The target is an SMI1/KNR4 family protein from Mucilaginibacter.

Target sequence: MENLVGLLSKYGFEPRSQPLALAILAAIPFELPEDYLFYLKNYETFEDFIVSEYVSLWTADELLETNEGFGITENLPNVFGIGGNGGGEFIGIEFLSNGTHRIILSDLVSLEEEYFIEIGKSFSDMLIRLDNGREWFE

Starting antibody Fv, with VH and VL each numbered sequentially: VH: EVKLQQSGAELVKPGASVKLSCTASGFTLTNFWVHWVKQRPGQGLEWIGRIDGKDGDTKYDPKFQGKATITVDMYSNIAYLRLTSLTSEDTAVYYCGRTIEDGAIDLWGAGTTVTVSS VL: DIELTQSPSSVPVTLGESVSISCRSSTSLVNSKGLQRLYWFLQRPGQSPQLLIYYGSKRYSGVSDRFSGSGSGTDFTLRISRVEAGDFGVYYCLQGNQYPYTFGSGTKLEIK

Predicted structure:
């Protein structure tokens, strides 16, 4: 958490002015990773560059609706979308059968595992990779 | 699987109106902008306008103001393009396409051919 | 309105060659967040357009790494290395920075 807070501060993530409603969290059908959940509870949504990649994180109260509307919920039942890159790909948490997860980038047209690109082992790791200047498609 | 299915070819007379449809499958139009793009025979692409599926907000190229009307029906998940006062200049293929909130049209329909004949 | 000038209008290419296509904007396409609002599409004969590059340089998911976009502000280039049979068609740039959105006039890539 210390590394995560440092990165969020470095890139100007805004702390929440009002607590996140418990009903929003209760509606999410996944056990969210601790670091993403910490971000979600404590920070406003974010949309800006982190070094070379544009990151657009979805607002907490729109997460379920957006996953349904993009077809993620129907087509990728083990994935929870959390944001995008502004250009038609989405950032998601992929929940793996061994009880772990990773962060992926994928298109919104095929909606198939074949096209997933791993962009982090966790939400924090994704931010670390971006902070080090890694691009999505290297 | 996501797709945009466009209505079939139209043969219409000058002065008439036509309404073209673009049906979304596998996703909900409320999360996207729908763009309409015109291509006359042997010519390039022309942007007509777009509608925000969430609130119905529209933007048009001024040269299509009064010619084209873009609407969306959220219950049926269909976007429409209505063209009025048709002339031979309106003979073209009309494409629909989607974006989240920009020009990155990642999904296109196959196009609907409109032929205005005298 | 923003004018997009594509050059050349047509380029004959032998399979396996590399080619560059230019799109020049009448005004800067950088928005307030620093995004280059320039997009590249390919339209193969008889088909609808398909997205290749967004934000000037980002390759859309599933697009071959033989395609690359570069440039900034007003000058943009699409590079196609080792041209294959499926690359022939008309390439369009589109700006999404200012309404009305506008397409370039197109560059036809054709077999030499």

All structures and outcomes here are computed by a model, and none has been tested experimentally.

## VH Asp102 and Leu107

What happens with VH Asp102→Lys and Leu107→Tyr together? The variant is predicted to bind far worse. In the starting CDR-H3, Asp102 only grazes target Gly86 and Gly87, while Leu107 rests against target Val109. The variant has no reliable placement, and neither replacement can be blamed separately. The starting design remains the parent.

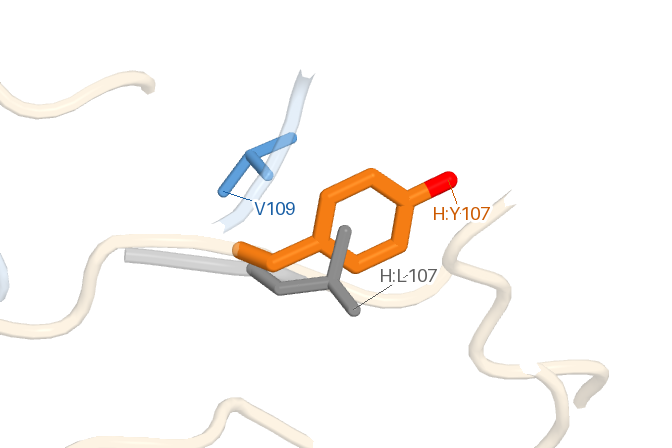
VH Leu107→Tyr near target Val109, with the old side chain gray, the new one orange and target residues blue. Dashes in these pictures mark polar contacts in a single prediction; some don't hold up in repeat predictions, and the text doesn't count them.

## VH Asn31

What does VH Asn31→Arg do in CDR-H1? Computed binding goes up. Asparagine lies against target Gly69 and Phe70. Arginine keeps those contacts and adds a salt bridge to Glu65 and a hydrogen bond to Thr66, so its length and positive charge seem to suit this acidic helix. This variant becomes the parent.

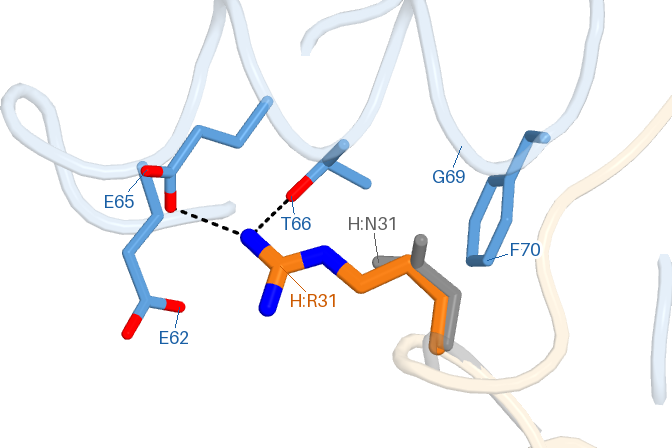
VH Asn31→Arg with target Glu62, Glu65, Thr66, Gly69 and Phe70.

## VL Tyr54

How does the framework replacement VL Tyr54→Val fare? Predicted binding is much weaker. Tyrosine hydrogen-bonds to target Asn85 and Glu89 and nestles against both, as well as Gly87. Valine lacks its reach and hydroxyl, which may be why the model cannot settle on a complex.

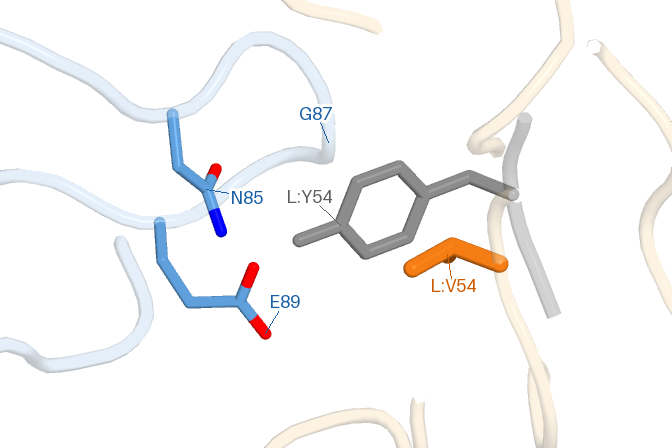
VL Tyr54→Val with target Asn85, Gly87 and Glu89.

## VL Tyr54 again

And VL Tyr54→Trp? The predicted effect is strongly negative. Tryptophan still touches target Asn85 and Gly87, but loses the hydrogen bonds and the contact with Glu89. An aromatic ring alone is apparently not enough.

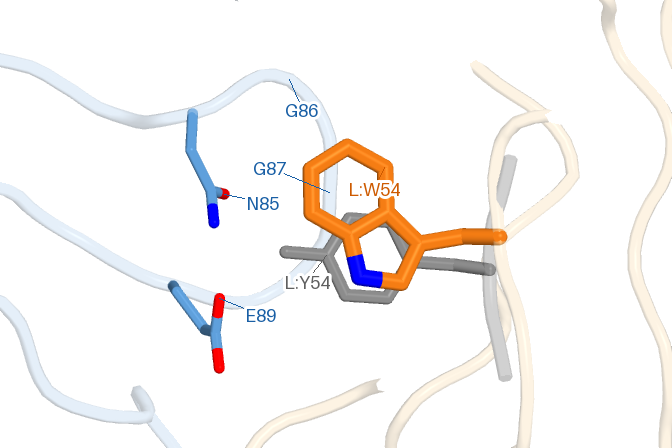
VL Tyr54→Trp with target Asn85, Gly86, Gly87 and Glu89.

## VH Glu101

What comes of VH Glu101→Gln in CDR-H3? This variant is predicted to bind better. Neither residue holds a steady contact with the target, so contacts do not explain the gain. Removing a negative charge may ease repulsion from an acidic surface. Gln101 joins Arg31 in the parent.

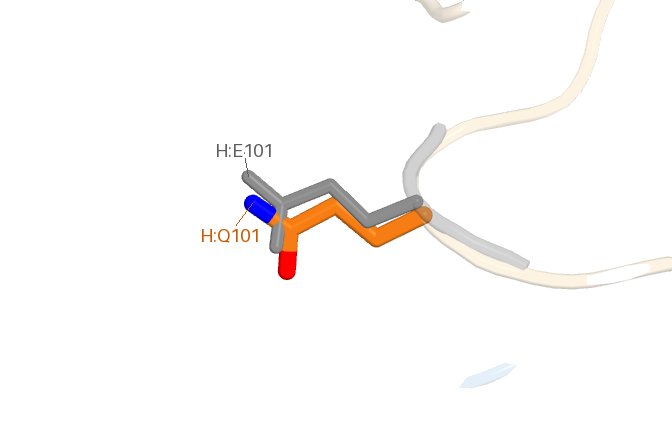
VH Glu101→Gln, with no target residue close enough to draw.

## Back to VL Tyr54

What about VL Tyr54→Leu? Computed binding goes down sharply. Leucine cannot supply tyrosine's hydrogen bonds to target Asn85 and Glu89, and no dependable complex emerges. Valine, tryptophan and leucine all lack the hydroxyl, suggesting that this site needs a polar tip in just that place. Tyrosine stays.

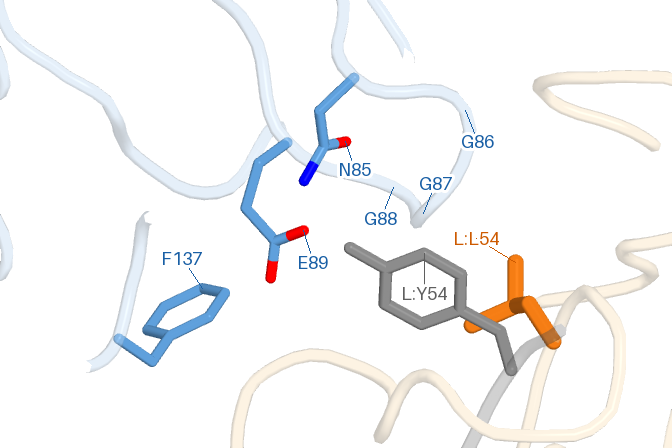
VL Tyr54→Leu with target Asn85 through Glu89 and Phe137.

## VH Thr28 and Trp33

How do VH Thr28→Gln and Trp33→Tyr act together in CDR-H1? Predicted binding is stronger. Like threonine, Gln28 sits against target Gly69 and makes a backbone-to-backbone hydrogen bond with it. Position 33 has no lasting target contact before or after. The gain is unexplained and cannot be assigned to either replacement. Both pass into the parent.

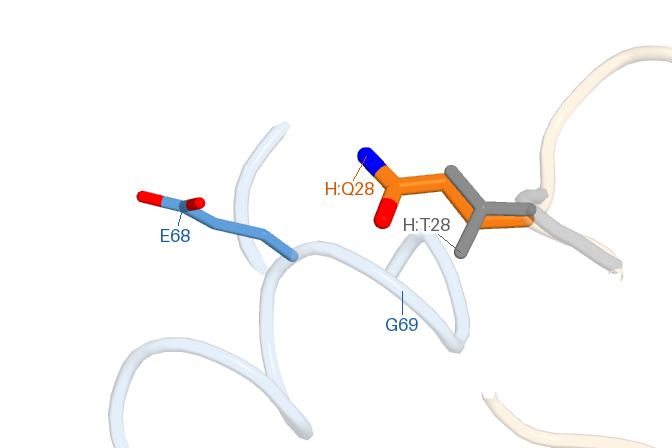
VH Thr28→Gln with target Glu68 and Gly69.

## VH Gly26 and Phe27

What follows from VH Gly26→Ala with Phe27→Leu? The pair is predicted to be very harmful. Gly26 brushes target Phe70, Gly71 and Asn75, whereas alanine brushes only Gly71. Phe27 packs against target Phe70, but leucine merely skims Gly69. VH Ile100 gains contact with target Leu108, apparently too little to compensate. Either replacement could be responsible, and neither is kept.

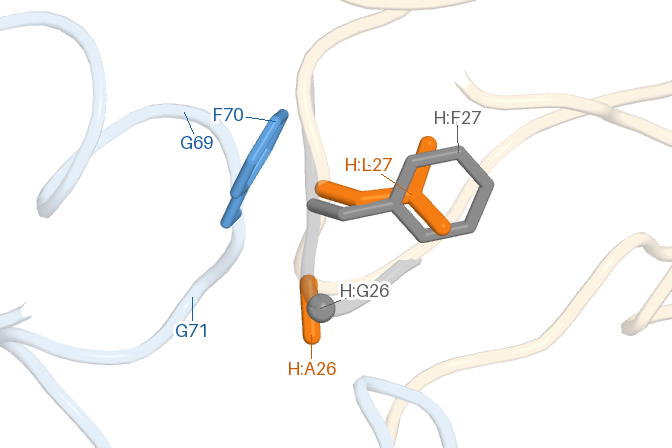
VH Gly26→Ala and Phe27→Leu with target Gly69, Phe70 and Gly71.

## VH Phe27 and Gln28

What if VH Phe27→Leu comes with Gln28→Thr? Predicted binding is far weaker. Thr28 keeps the backbone bond to target Gly69, but Leu27 again loses Phe70. Elsewhere in VH, Val2 lets go of target Leu111, Glu1 gains a backbone hydrogen bond to target Asn75, and Ile100 meets target Leu108. Since both Leu27 variants fare badly, the lost aromatic pairing is the likely cause, though it is never tested alone. The parent stands.

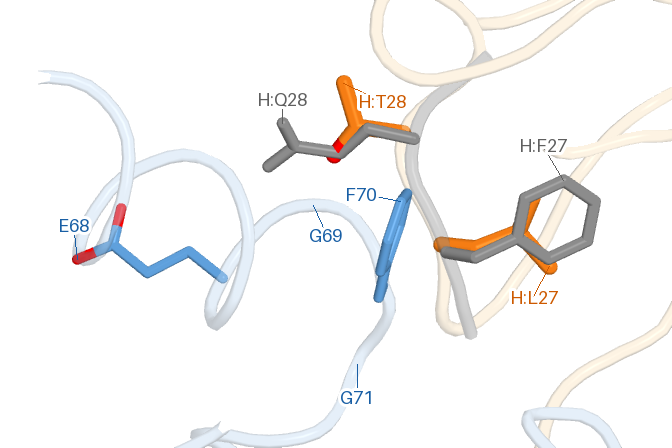
VH Phe27→Leu and Gln28→Thr with target Glu68, Gly69, Phe70 and Gly71.

## VL Lys33

How does VL Lys33→Asp play out in CDR-L1? Computed binding goes down steeply. Lysine hydrogen-bonds to the backbone of target Glu47, forms a salt bridge with Asp48 and lies against the target's Tyr54. With aspartate the model finds no convincing fit, plausibly because a short, negative side chain faces an acidic strand. Lysine stays.

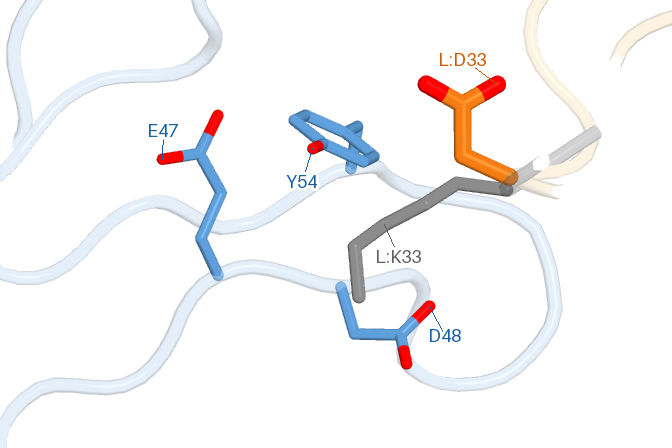
VL Lys33→Asp, laid onto the parent's pose, with target Glu47, Asp48 and Tyr54.

## VH Leu29

What is the effect of VH Leu29→Phe in CDR-H1? It is predicted to be harmless, with no clear benefit. Neither side chain engages the target steadily, which may explain the tolerance. Elsewhere, VH Ala104 gains a backbone hydrogen bond to target Gly86, VH Asp106 meets target Gly88, and VL Tyr55 meets target Tyr54. Extra contacts need not mean a better design, and the parent keeps leucine.

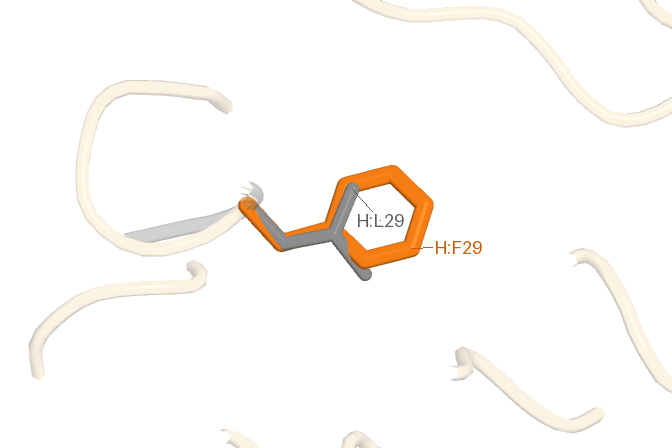
VH Leu29→Phe, with no target residue close enough to draw.

## VL Leu35

Where does VL Leu35→Phe lead? The variant is predicted to bind much worse. Both side chains pack against target Phe49 and Tyr54, but the neighbors change. VL Lys33 loses its bonds to target Glu47 and Asp48, and VL Tyr54 stops packing against target Asn85, while VH Ile100 picks up target Gly88 and Leu108. The larger ring probably shifts the antibody's seating. Leucine is retained.

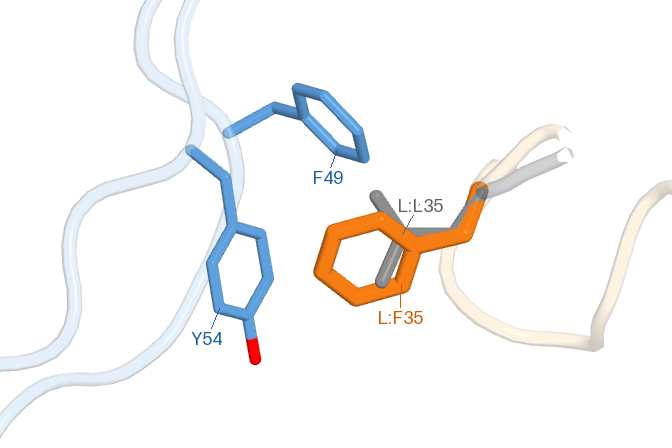
VL Leu35→Phe with target Phe49 and Tyr54.

## VL Lys58

What does VL Lys58→His change in CDR-L2? The predicted effect is negative. Lysine forms a salt bridge with target Glu53 and a hydrogen bond to the backbone of Ser52. Histidine only hydrogen-bonds to Glu53, and VL Lys33 also loses its salt bridge to target Asp48. A shorter, mostly neutral side chain seems less suited here, so lysine remains.

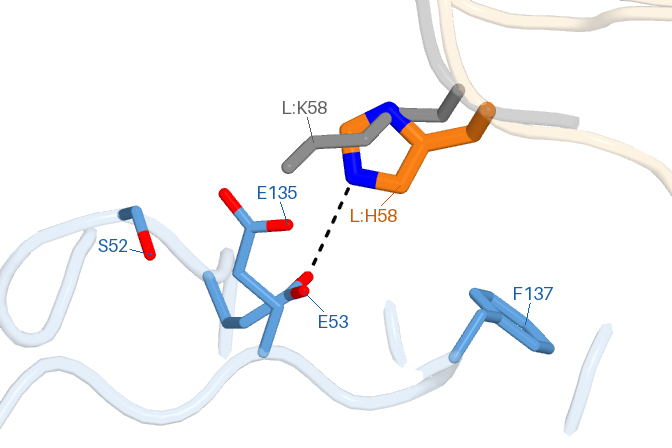
VL Lys58→His with target Ser52, Glu53, Glu135 and Phe137.

## VL Ser61

How does VL Ser61→Ala fare in the same loop? Predicted binding is weaker. Alanine preserves serine's backbone hydrogen bond and packing with target Glu89, and also touches Asp107. These contacts do not account for the decline, though the missing hydroxyl may matter. The parent keeps serine.

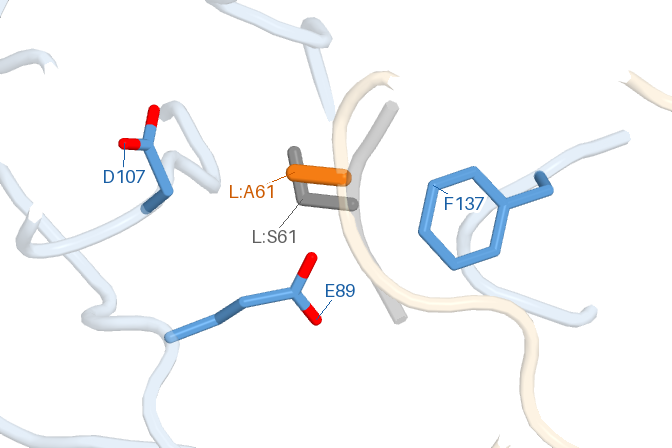
VL Ser61→Ala with target Glu89, Asp107 and Phe137.

## What the predictions favor

The best design carries VH Thr28→Gln, Asn31→Arg, Trp33→Tyr and Glu101→Gln, and is predicted to bind far better than the start. In its confidently modelled interface, VH Arg31 also forms a salt bridge with target Glu62, and VH Gln101 touches target Gly86.

Its sequence: VH: EVKLQQSGAELVKPGASVKLSCTASGFQLTRFYVHWVKQRPGQGLEWIGRIDGKDGDTKYDPKFQGKATITVDMYSNIAYLRLTSLTSEDTAVYYCGRTIQDGAIDLWGAGTTVTVSS VL: DIELTQSPSSVPVTLGESVSISCRSSTSLVNSKGLQRLYWFLQRPGQSPQLLIYYGSKRYSGVSDRFSGSGSGTDFTLRISRVEAGDFGVYYCLQGNQYPYTFGSGTKLEIK

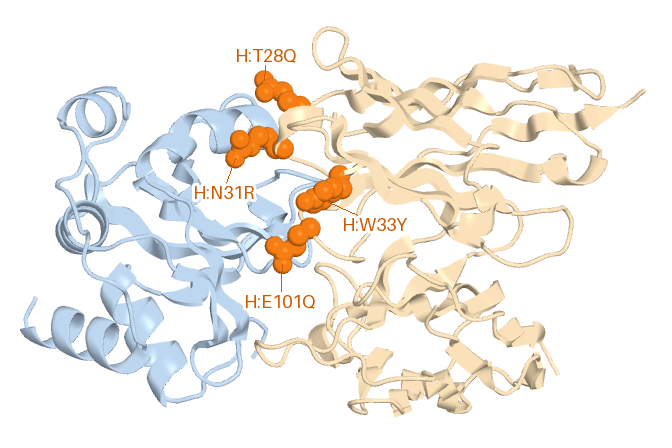
The whole final complex, with the target pale blue, the binder pale orange and side chains that differ from the start as orange spheres.

The predictions favor long, positive side chains facing the target's acidic patches: VH Arg31 at Glu62 and Glu65, VL Lys33 at Asp48, and VL Lys58 at Glu53. They also prefer neutral glutamine to glutamate at VH 101.

Target Phe70 appears to want an aromatic partner at VH 27, alongside VH Phe32 and Ile100, while target Val109 meets the hydrophobic VH Val2 and Leu107. Target Asn85 and Glu89 favor tyrosine at VL 54, with serine nearby at VL 61. Target Phe49 and Tyr54 suit leucine at VL 35.

The predictions argue against negative charge at VL 33, histidine at VL 58, extra bulk at VL 35, loss of the hydroxyl at VL 54 or 61, and probably loss of the ring at VH 27.